Q: What surface of the 50S ribosomal protein L7ae from Bacillota does this nanobody cover?

A: A mostly helical one, made up of the N-terminal helix, parts of two later helices and a few loop residues. It mixes hydrophobic side chains with charged ones, many of them basic. All the structures and outcomes here are computed, not measured.

Q: The target's sequence is: MTSREQIGNLLGLACRARKTVCGDFAAVSHLKKRTVPMLFLARDGGDDNVEKYRRLAERKSIRVIDIFTKEELGRAVGKTQNVVVLLTDAGFARAIEKAMRAMDKGGN

The starting binder is: QLQLVESGGGLVQAGGSLRLSCTASGSTLFMGWFRQGPGKEREFVAVINVSDGETHYVDSVKGRFTISRDNAKNTLYLQMNSLKSEDTAVYYCAAMASGGLFILYWGKGTRVTVSS

Co-folded model of the target and the binder:
Amino acid sequence: MTSREQIGNLLGLACRARKTVCGDFAAVSHLKKRTVPMLFLARDGGDDNVEKYRRLAERKSIRVIDIFTKEELGRAVGKTQNVVVLLTDAGFARAIEKAMRAMDKGGN
Amino acid sequence: QLQLVESGGGLVQAGGSLRLSCTASGSTLFMGWFRQGPGKEREFVAVINVSDGETHYVDSVKGRFTISRDNAKNTLYLQMNSLKSEDTAVYYCAAMASGGLFILYWGKGTRVTVSS
């Protein structure tokens, strides 16, 4: 059982719990009104899309998780591919943060 | 394929208690409970991390519901206390297993009805 699997499965659970916002228009619209504790960004997204969301996250001090491809993020949220997922629930975000710390310790 | 079998649903008066059980046929990473009330979408209730026992609950059940697991029996529990009419739903066991990346497995559900 890997930390990467834990993070992906927590994101999938959060999606099923209706604690995510995905899709480019929905994510931008949400971030105009509210912040989120965490944002998932596809590591293989287009340069313009990646830069847009990194800037938005920087301005709002949002934690960015970029360990998944757009195909993997799509699978987690029930689509063929997806570039951005906002995580709106602090509890799921804390669980993912813990798994991220464990992966960083074993990252070698 | 991972199989999940729920039990323990039934009719109970408001203020009462029920304990739901779910037995899994294989190894799991996370197990949890979702519920679907009449005319509503399925909603998250609680989850437990199998490896370290950490839990997370939806706010509406905090302090009333407790999720727990017996690792030896591969069985998940939901203790439901101080039940309210809004807790009336079909309760579904859900799990994620290793090797099935992003795959969520579901039980068939067990009905809980809370009467006034």

Numbering is sequential along each chain, with no antibody scheme. Each variant is built on the incumbent, the best design so far, and compared with it.

Take binder Leu29 to Val, Ser51 to Gly, Phe102 to Leu and Leu104 to Ile. Leu29 rests on target Met1, and Ser51 grazes Met1 and Gln6. Phe102 lies against target Gly8, Glu72, Arg75 and Ala76, with a backbone hydrogen bond to Asn9, while Leu104 meets Leu13 and Arg16. Does this improve complementarity?

A: No, predicted binding worsens greatly, and no reliable pose emerges. Losing the broad aromatic contact at 102 may matter, but the four effects cannot be separated.

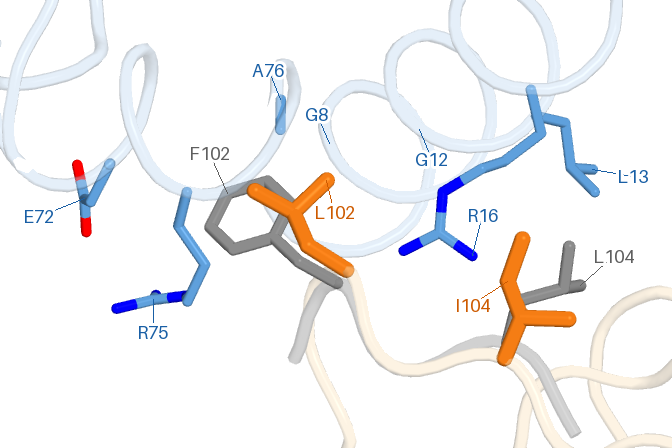
Phe102 to Leu and Leu104 to Ile, with old side chains gray, new ones orange, and target residues, including Leu13, Arg16 and Arg75, blue. Only one of the repeated predictions is pictured each time, with dashes for its possible hydrogen bonds; the description keeps to bonds found in a majority of the models.

Q: Binder Asn49 brushes target Gln6, Ser98 has no lasting contact, Leu101 leans on Glu5, and Leu104 on Leu13 and Arg16. Say whether combining Asn49 to Gln, Ser98 to Ile, Leu101 to Lys and Leu104 to Val hurts or helps.

A: It hurts predicted binding. The binder cannot be placed with confidence, so blaming the two lost leucines is only a guess.

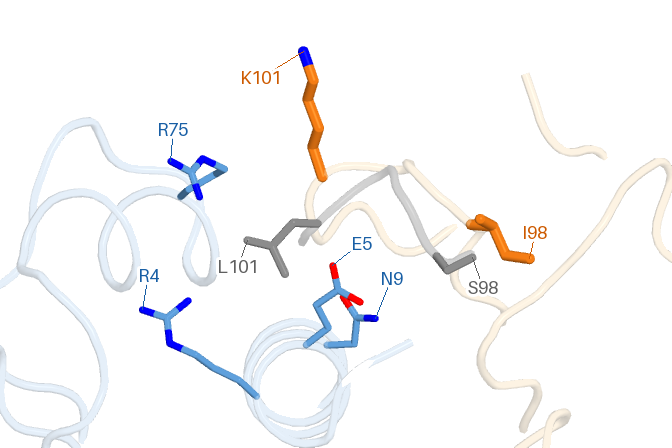
Leu101 to Lys and Ser98 to Ile, with target Arg4, Glu5, Asn9 and Arg75.

Q: Consider Leu29 to Gln, Phe30 to Arg, Ser51 to Tyr and Glu54 to Asp. Binder Leu29 and Ser51 sit by target Met1, Phe30 covers Gln6, Asn9, Leu10 and Leu13, and Glu54 forms a salt bridge with Lys98. Is this variant neutral?

A: No, it is predicted to be highly beneficial and becomes the incumbent. Gln29 stays on target Met1, Arg30 keeps only Leu10, and Tyr51 has no stable partner. Asp54 pairs with target Arg94, and binder Val47 gains contact with Leu13. The shorter acid may suit Arg94, though no single substitution can take the credit.

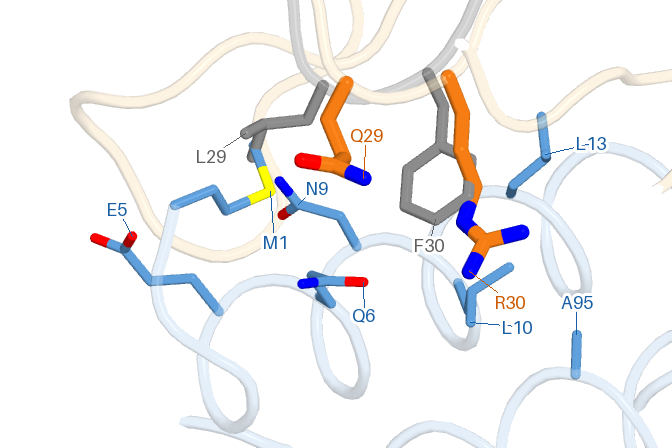
Phe30 to Arg and Leu29 to Gln, with target Met1, Gln6, Asn9, Leu10 and Leu13.

Q: Would Gln29 to Asp, at the binder's contact with target Met1, be a step backward?

A: Yes, predicted binding falls sharply, leaving no dependable pose. Aspartate is shorter, charged and has no side-chain hydrogen bond donor, so it may be costly to shield from water here.

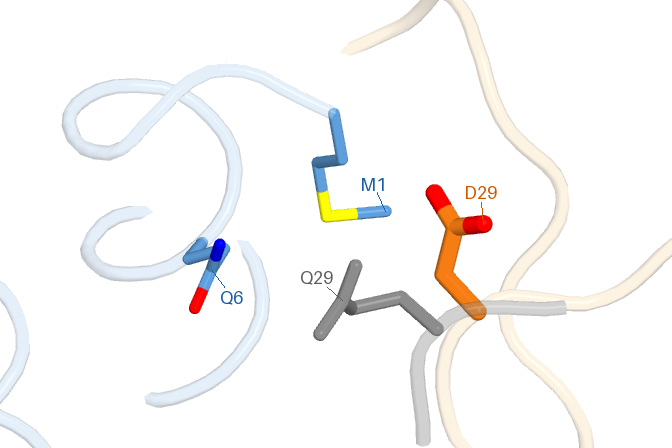
Gln29 to Asp, with target Met1 and Gln6.

Q: Now Gln29 to Ser, Arg30 to Phe, His56 to Tyr and Phe102 to Gly. Binder Gln29 touches target Met1, and Arg30 touches Leu10. His56 hydrogen-bonds to target Asp89 and rests on Gly91 and Phe92, while Phe102 spans Gly8, Glu72, Arg75 and Ala76. Does the fit improve?

A: No, modelled binding worsens. Ser29 keeps target Met1 and bonds to Asn9, Phe30 spreads along the first helix, and Tyr56 keeps histidine's partners. Gly102, however, only skims target Asn9. Elsewhere, binder Asp54 replaces Asp52 at target Lys98, and binder Leu101 leaves Glu5. Removing the ring at 102 plausibly outweighs the gains, but it is not tested alone.

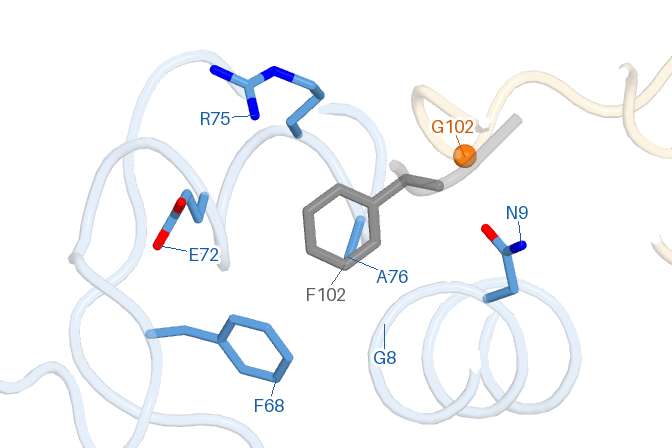
Phe102 to Gly, with target Gly8, Asn9, Glu72, Arg75 and Ala76.

Q: Binder Gln29, His56 and Phe102 start from those same contacts, and Gly100 lightly touches target Glu5 and Asn9. Do Gln29 to Val, His56 to Tyr, Gly100 to Glu and Phe102 to Tyr together hurt or help?

A: They hurt badly in the prediction, which gives no trustworthy pose. An acid near target Glu5 could be repelled, one possible cause among several.

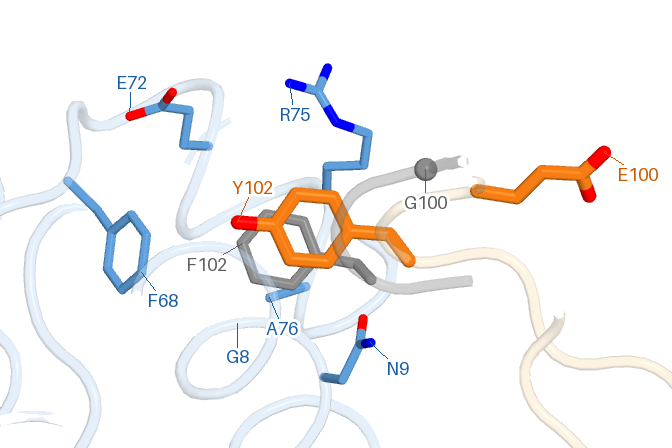
Phe102 to Tyr and Gly100 to Glu, with target Gly8, Asn9, Glu72 and Arg75.

Q: Binder Leu104 lies against target Leu13 and Arg16. Is Leu104 to Lys a neutral change?

A: No, it is predicted to be very detrimental, and the binder's placement becomes uncertain. Lysine probably sacrifices hydrophobic packing while bringing positive charge up to target Arg16.

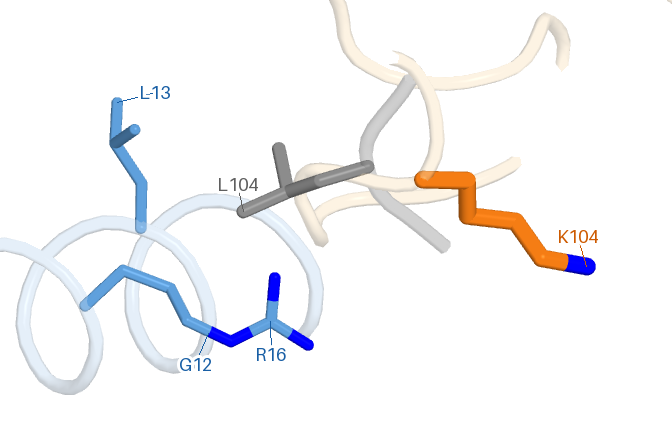
Leu104 to Lys, laid onto the earlier design's pose, with target Gly12, Leu13 and Arg16.

Q: Binder Arg30 touches just target Leu10. Would Arg30 to Phe alone be a step backward?

A: No, it is a predicted step forward and gives the new incumbent. The ring covers target Gln6, Asn9, Leu10 and Leu13, and those leucines likely prefer an aromatic neighbor to a charged one. This suggests that the variant that introduced Arg30 succeeded despite it.

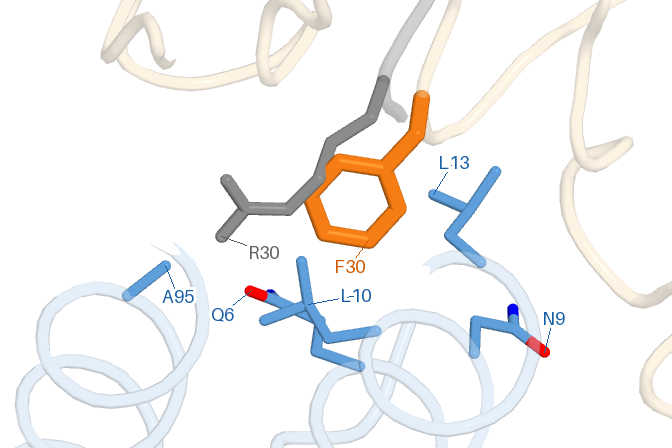
Arg30 to Phe, with target Gln6, Asn9, Leu10 and Leu13.

Q: Binder His56 bonds to target Asp89 and sits on Gly91 and Phe92. Does His56 to Tyr by itself improve complementarity?

A: No, computed binding worsens. Tyrosine keeps those contacts and also presses against Asp89. Binder Asp54 switches from target Arg94 to Lys98, binder Thr55 loses its backbone bond to Arg94, and binder Gln29 leaves Gln6. The larger ring may fit this spot less comfortably.

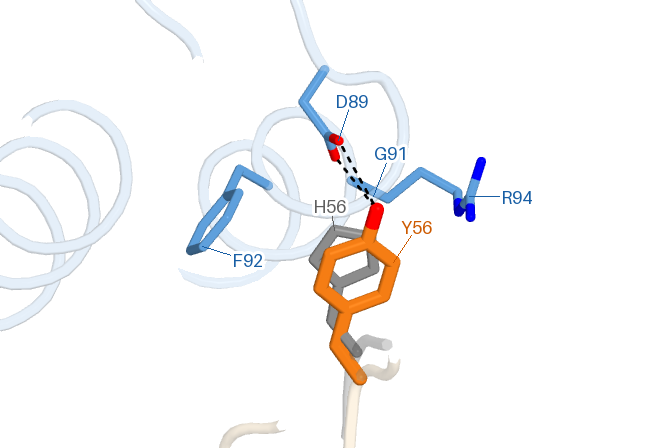
His56 to Tyr, with target Asp89, Gly91, Phe92 and Arg94.

Q: Binder Ile103 makes no consistent contact with the target. Say whether Ile103 to Gln hurts or helps.

A: It helps predicted binding and is carried forward. Gln103 has no regular partner either. Binder Gly100 gains a backbone hydrogen bond to target Asn9, while Gln29 loses target Gln6 and Leu104 loses target Leu13. The loop may settle differently, but the contacts do not clearly explain the gain.

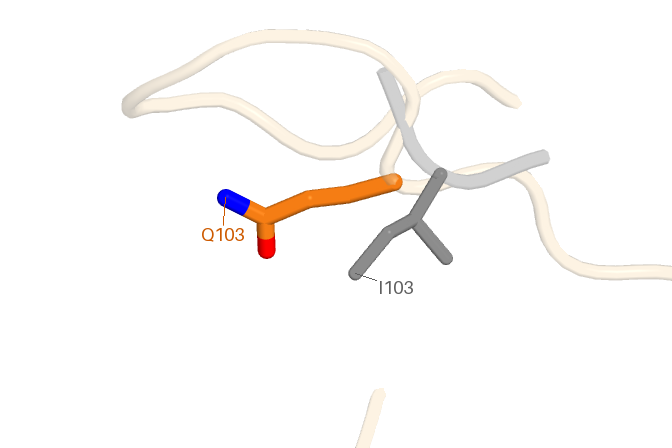
Ile103 to Gln, with no target residue near enough to draw.

Q: Take His56 to Tyr, Gly100 to Leu, Leu101 to Phe and Phe102 to Gly. Binder His56 meets target Asp89, Gly91 and Phe92. Gly100 and Phe102 make backbone bonds to target Asn9, Leu101 touches Glu5 and Gly8, and Phe102 covers Gly8, Arg75 and Ala76. Is the combination neutral?

A: No, it is computed to be strongly detrimental. Phe101 reaches target Gly8 and Phe68, but Tyr56 merely grazes Gly91, Leu100 skims Asn9, and Gly102 retains only its backbone bond. Binder Asp54 and Thr55 also let go of target Arg94. The damage probably comes from several places.

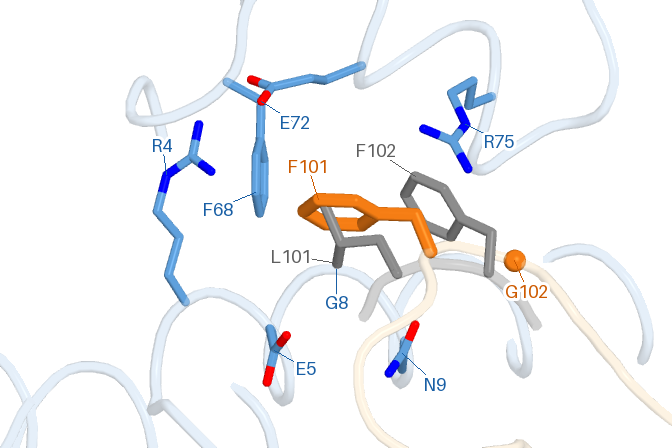
Leu101 to Phe and Phe102 to Gly, with target Glu5, Gly8, Asn9, Phe68 and Arg75.

Q: Binder Asp54 forms a salt bridge with target Arg94. Would Asp54 to Leu set the binder back?

A: Yes, predicted binding is far worse. Leucine lies against target Lys98, but the salt bridge is gone, along with binder Thr55's backbone bond to Arg94. This basic patch appears to need a complementary charge.

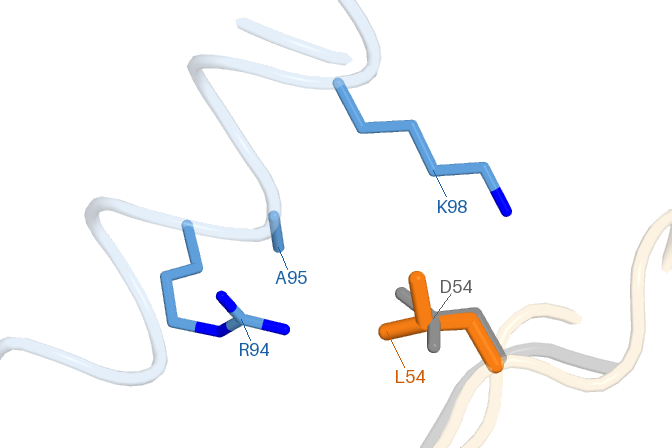
Asp54 to Leu, with target Arg94, Ala95 and Lys98.

Q: Binder Phe102 nestles among target Gly8, Arg75 and Ala76 and has a backbone bond to Asn9. Does Phe102 to Trp improve the fit?

A: No, binding is expected to weaken. Tryptophan keeps all of that, touches target Glu72 and hydrogen-bonds to Gly8's backbone. The contacts do not explain the loss, although the bulkier ring may bring strain.

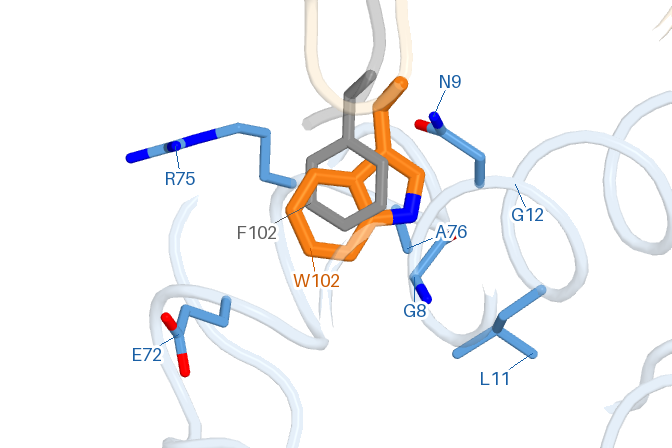
Phe102 to Trp, with target Gly8, Asn9, Glu72, Arg75 and Ala76.

Q: Binder Leu101 rests on target Glu5 and Gly8. Does Leu101 to Asn hurt or help?

A: Neither. Predicted binding is about the same, and the incumbent stays. Asn101 meets target Arg75, and binder Gly99 gains a backbone bond to Glu5, while Gly100 and Phe102 lose theirs to Asn9. The gains and losses may cancel.

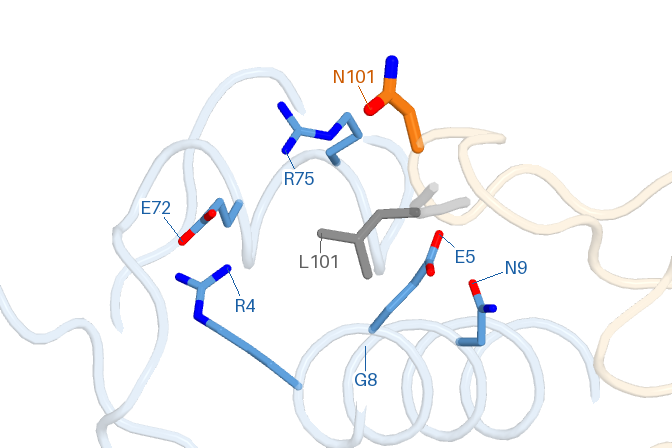
Leu101 to Asn, with target Glu5, Gly8, Asn9 and Arg75.

Q: Binder Phe30 covers target Gln6, Asn9, Leu10 and Leu13, Asn49 bonds to Gln6, Gly100 bonds to Asn9, and Leu104 touches Arg16. Are Phe30 to Tyr, Asn49 to Tyr, Gly100 to His and Leu104 to Lys neutral together?

A: No, they are very detrimental to modelled binding, and no convincing pose results. Lys104, already harmful alone, could be enough, so little can be inferred about the others.

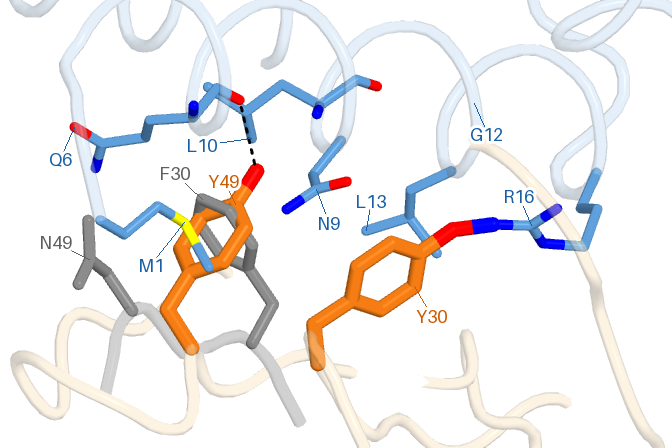
Phe30 to Tyr and Asn49 to Tyr, with target Gln6, Asn9, Leu10 and Leu13.

Q: With Gln103 in place, binder His56 still meets target Asp89, Gly91 and Phe92. Would His56 to Tyr be a step backward in this setting?

A: Yes, predicted binding worsens. Tyrosine again keeps those partners and adds packing against Asp89, this time with no contacts lost elsewhere. The earlier shift at target Arg94 therefore cannot explain both results. Crowding near Asp89 might, though the contacts do not establish it.

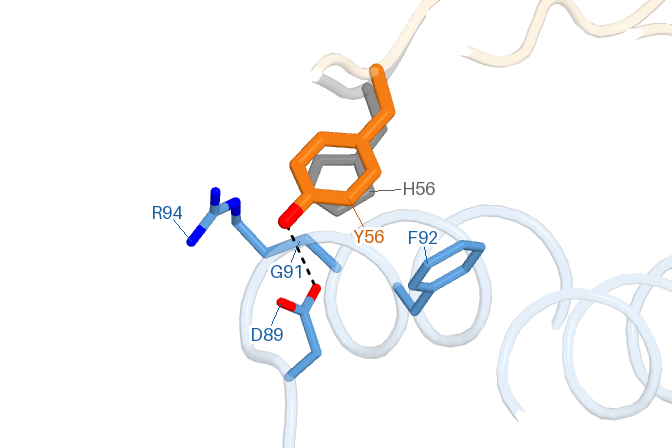
His56 to Tyr, with target Asp89, Gly91, Phe92 and Arg94.

Q: Which design ranks best overall?

A: The one that differs from the start by Leu29 to Gln, Ser51 to Tyr, Glu54 to Asp and Ile103 to Gln. It is predicted to bind far better than the start, with a confidently modelled interface.

Its sequence is: QLQLVESGGGLVQAGGSLRLSCTASGSTQFMGWFRQGPGKEREFVAVINVYDGDTHYVDSVKGRFTISRDNAKNTLYLQMNSLKSEDTAVYYCAAMASGGLFQLYWGKGTRVTVSS

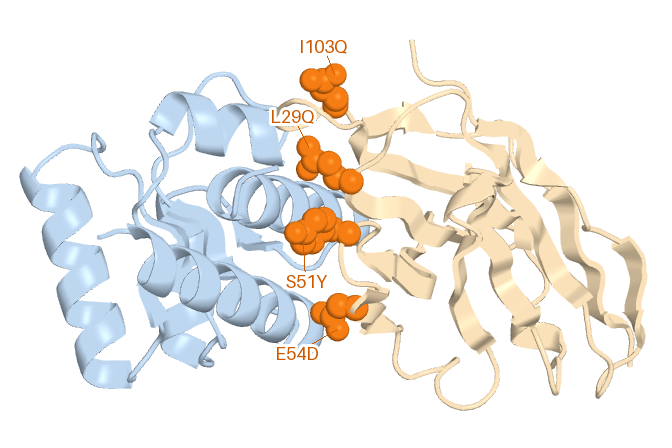
The whole final complex, with the target pale blue, the binder pale orange and side chains that differ from the start as orange spheres.

Q: What does this target want from a binder?

A: Along the target's first helix, the predictions favor hydrophobic side chains: binder Phe30 over Leu10 and Leu13, Leu104 against Arg16, and Phe102 between Gly8 and the helix bearing Arg75. They also favor matched polar partners, with neutral Gln29 at target Met1 and Asn9, His56 at target Asp89, and acidic Asp54 at target Arg94. Binder Glu41 and Asp52 add salt bridges to target Arg18 and Lys98, and binder Phe34 and Phe44 cover Ala17, though none of these is varied. Binder position 101 tolerates asparagine, and 103 does better with glutamine than isoleucine.

The predictions argue against aspartate at 29, arginine at 30, lysine at 104 and leucine in place of the acid at 54. They also disfavor larger rings at 56 and 102, even when those rings add contacts.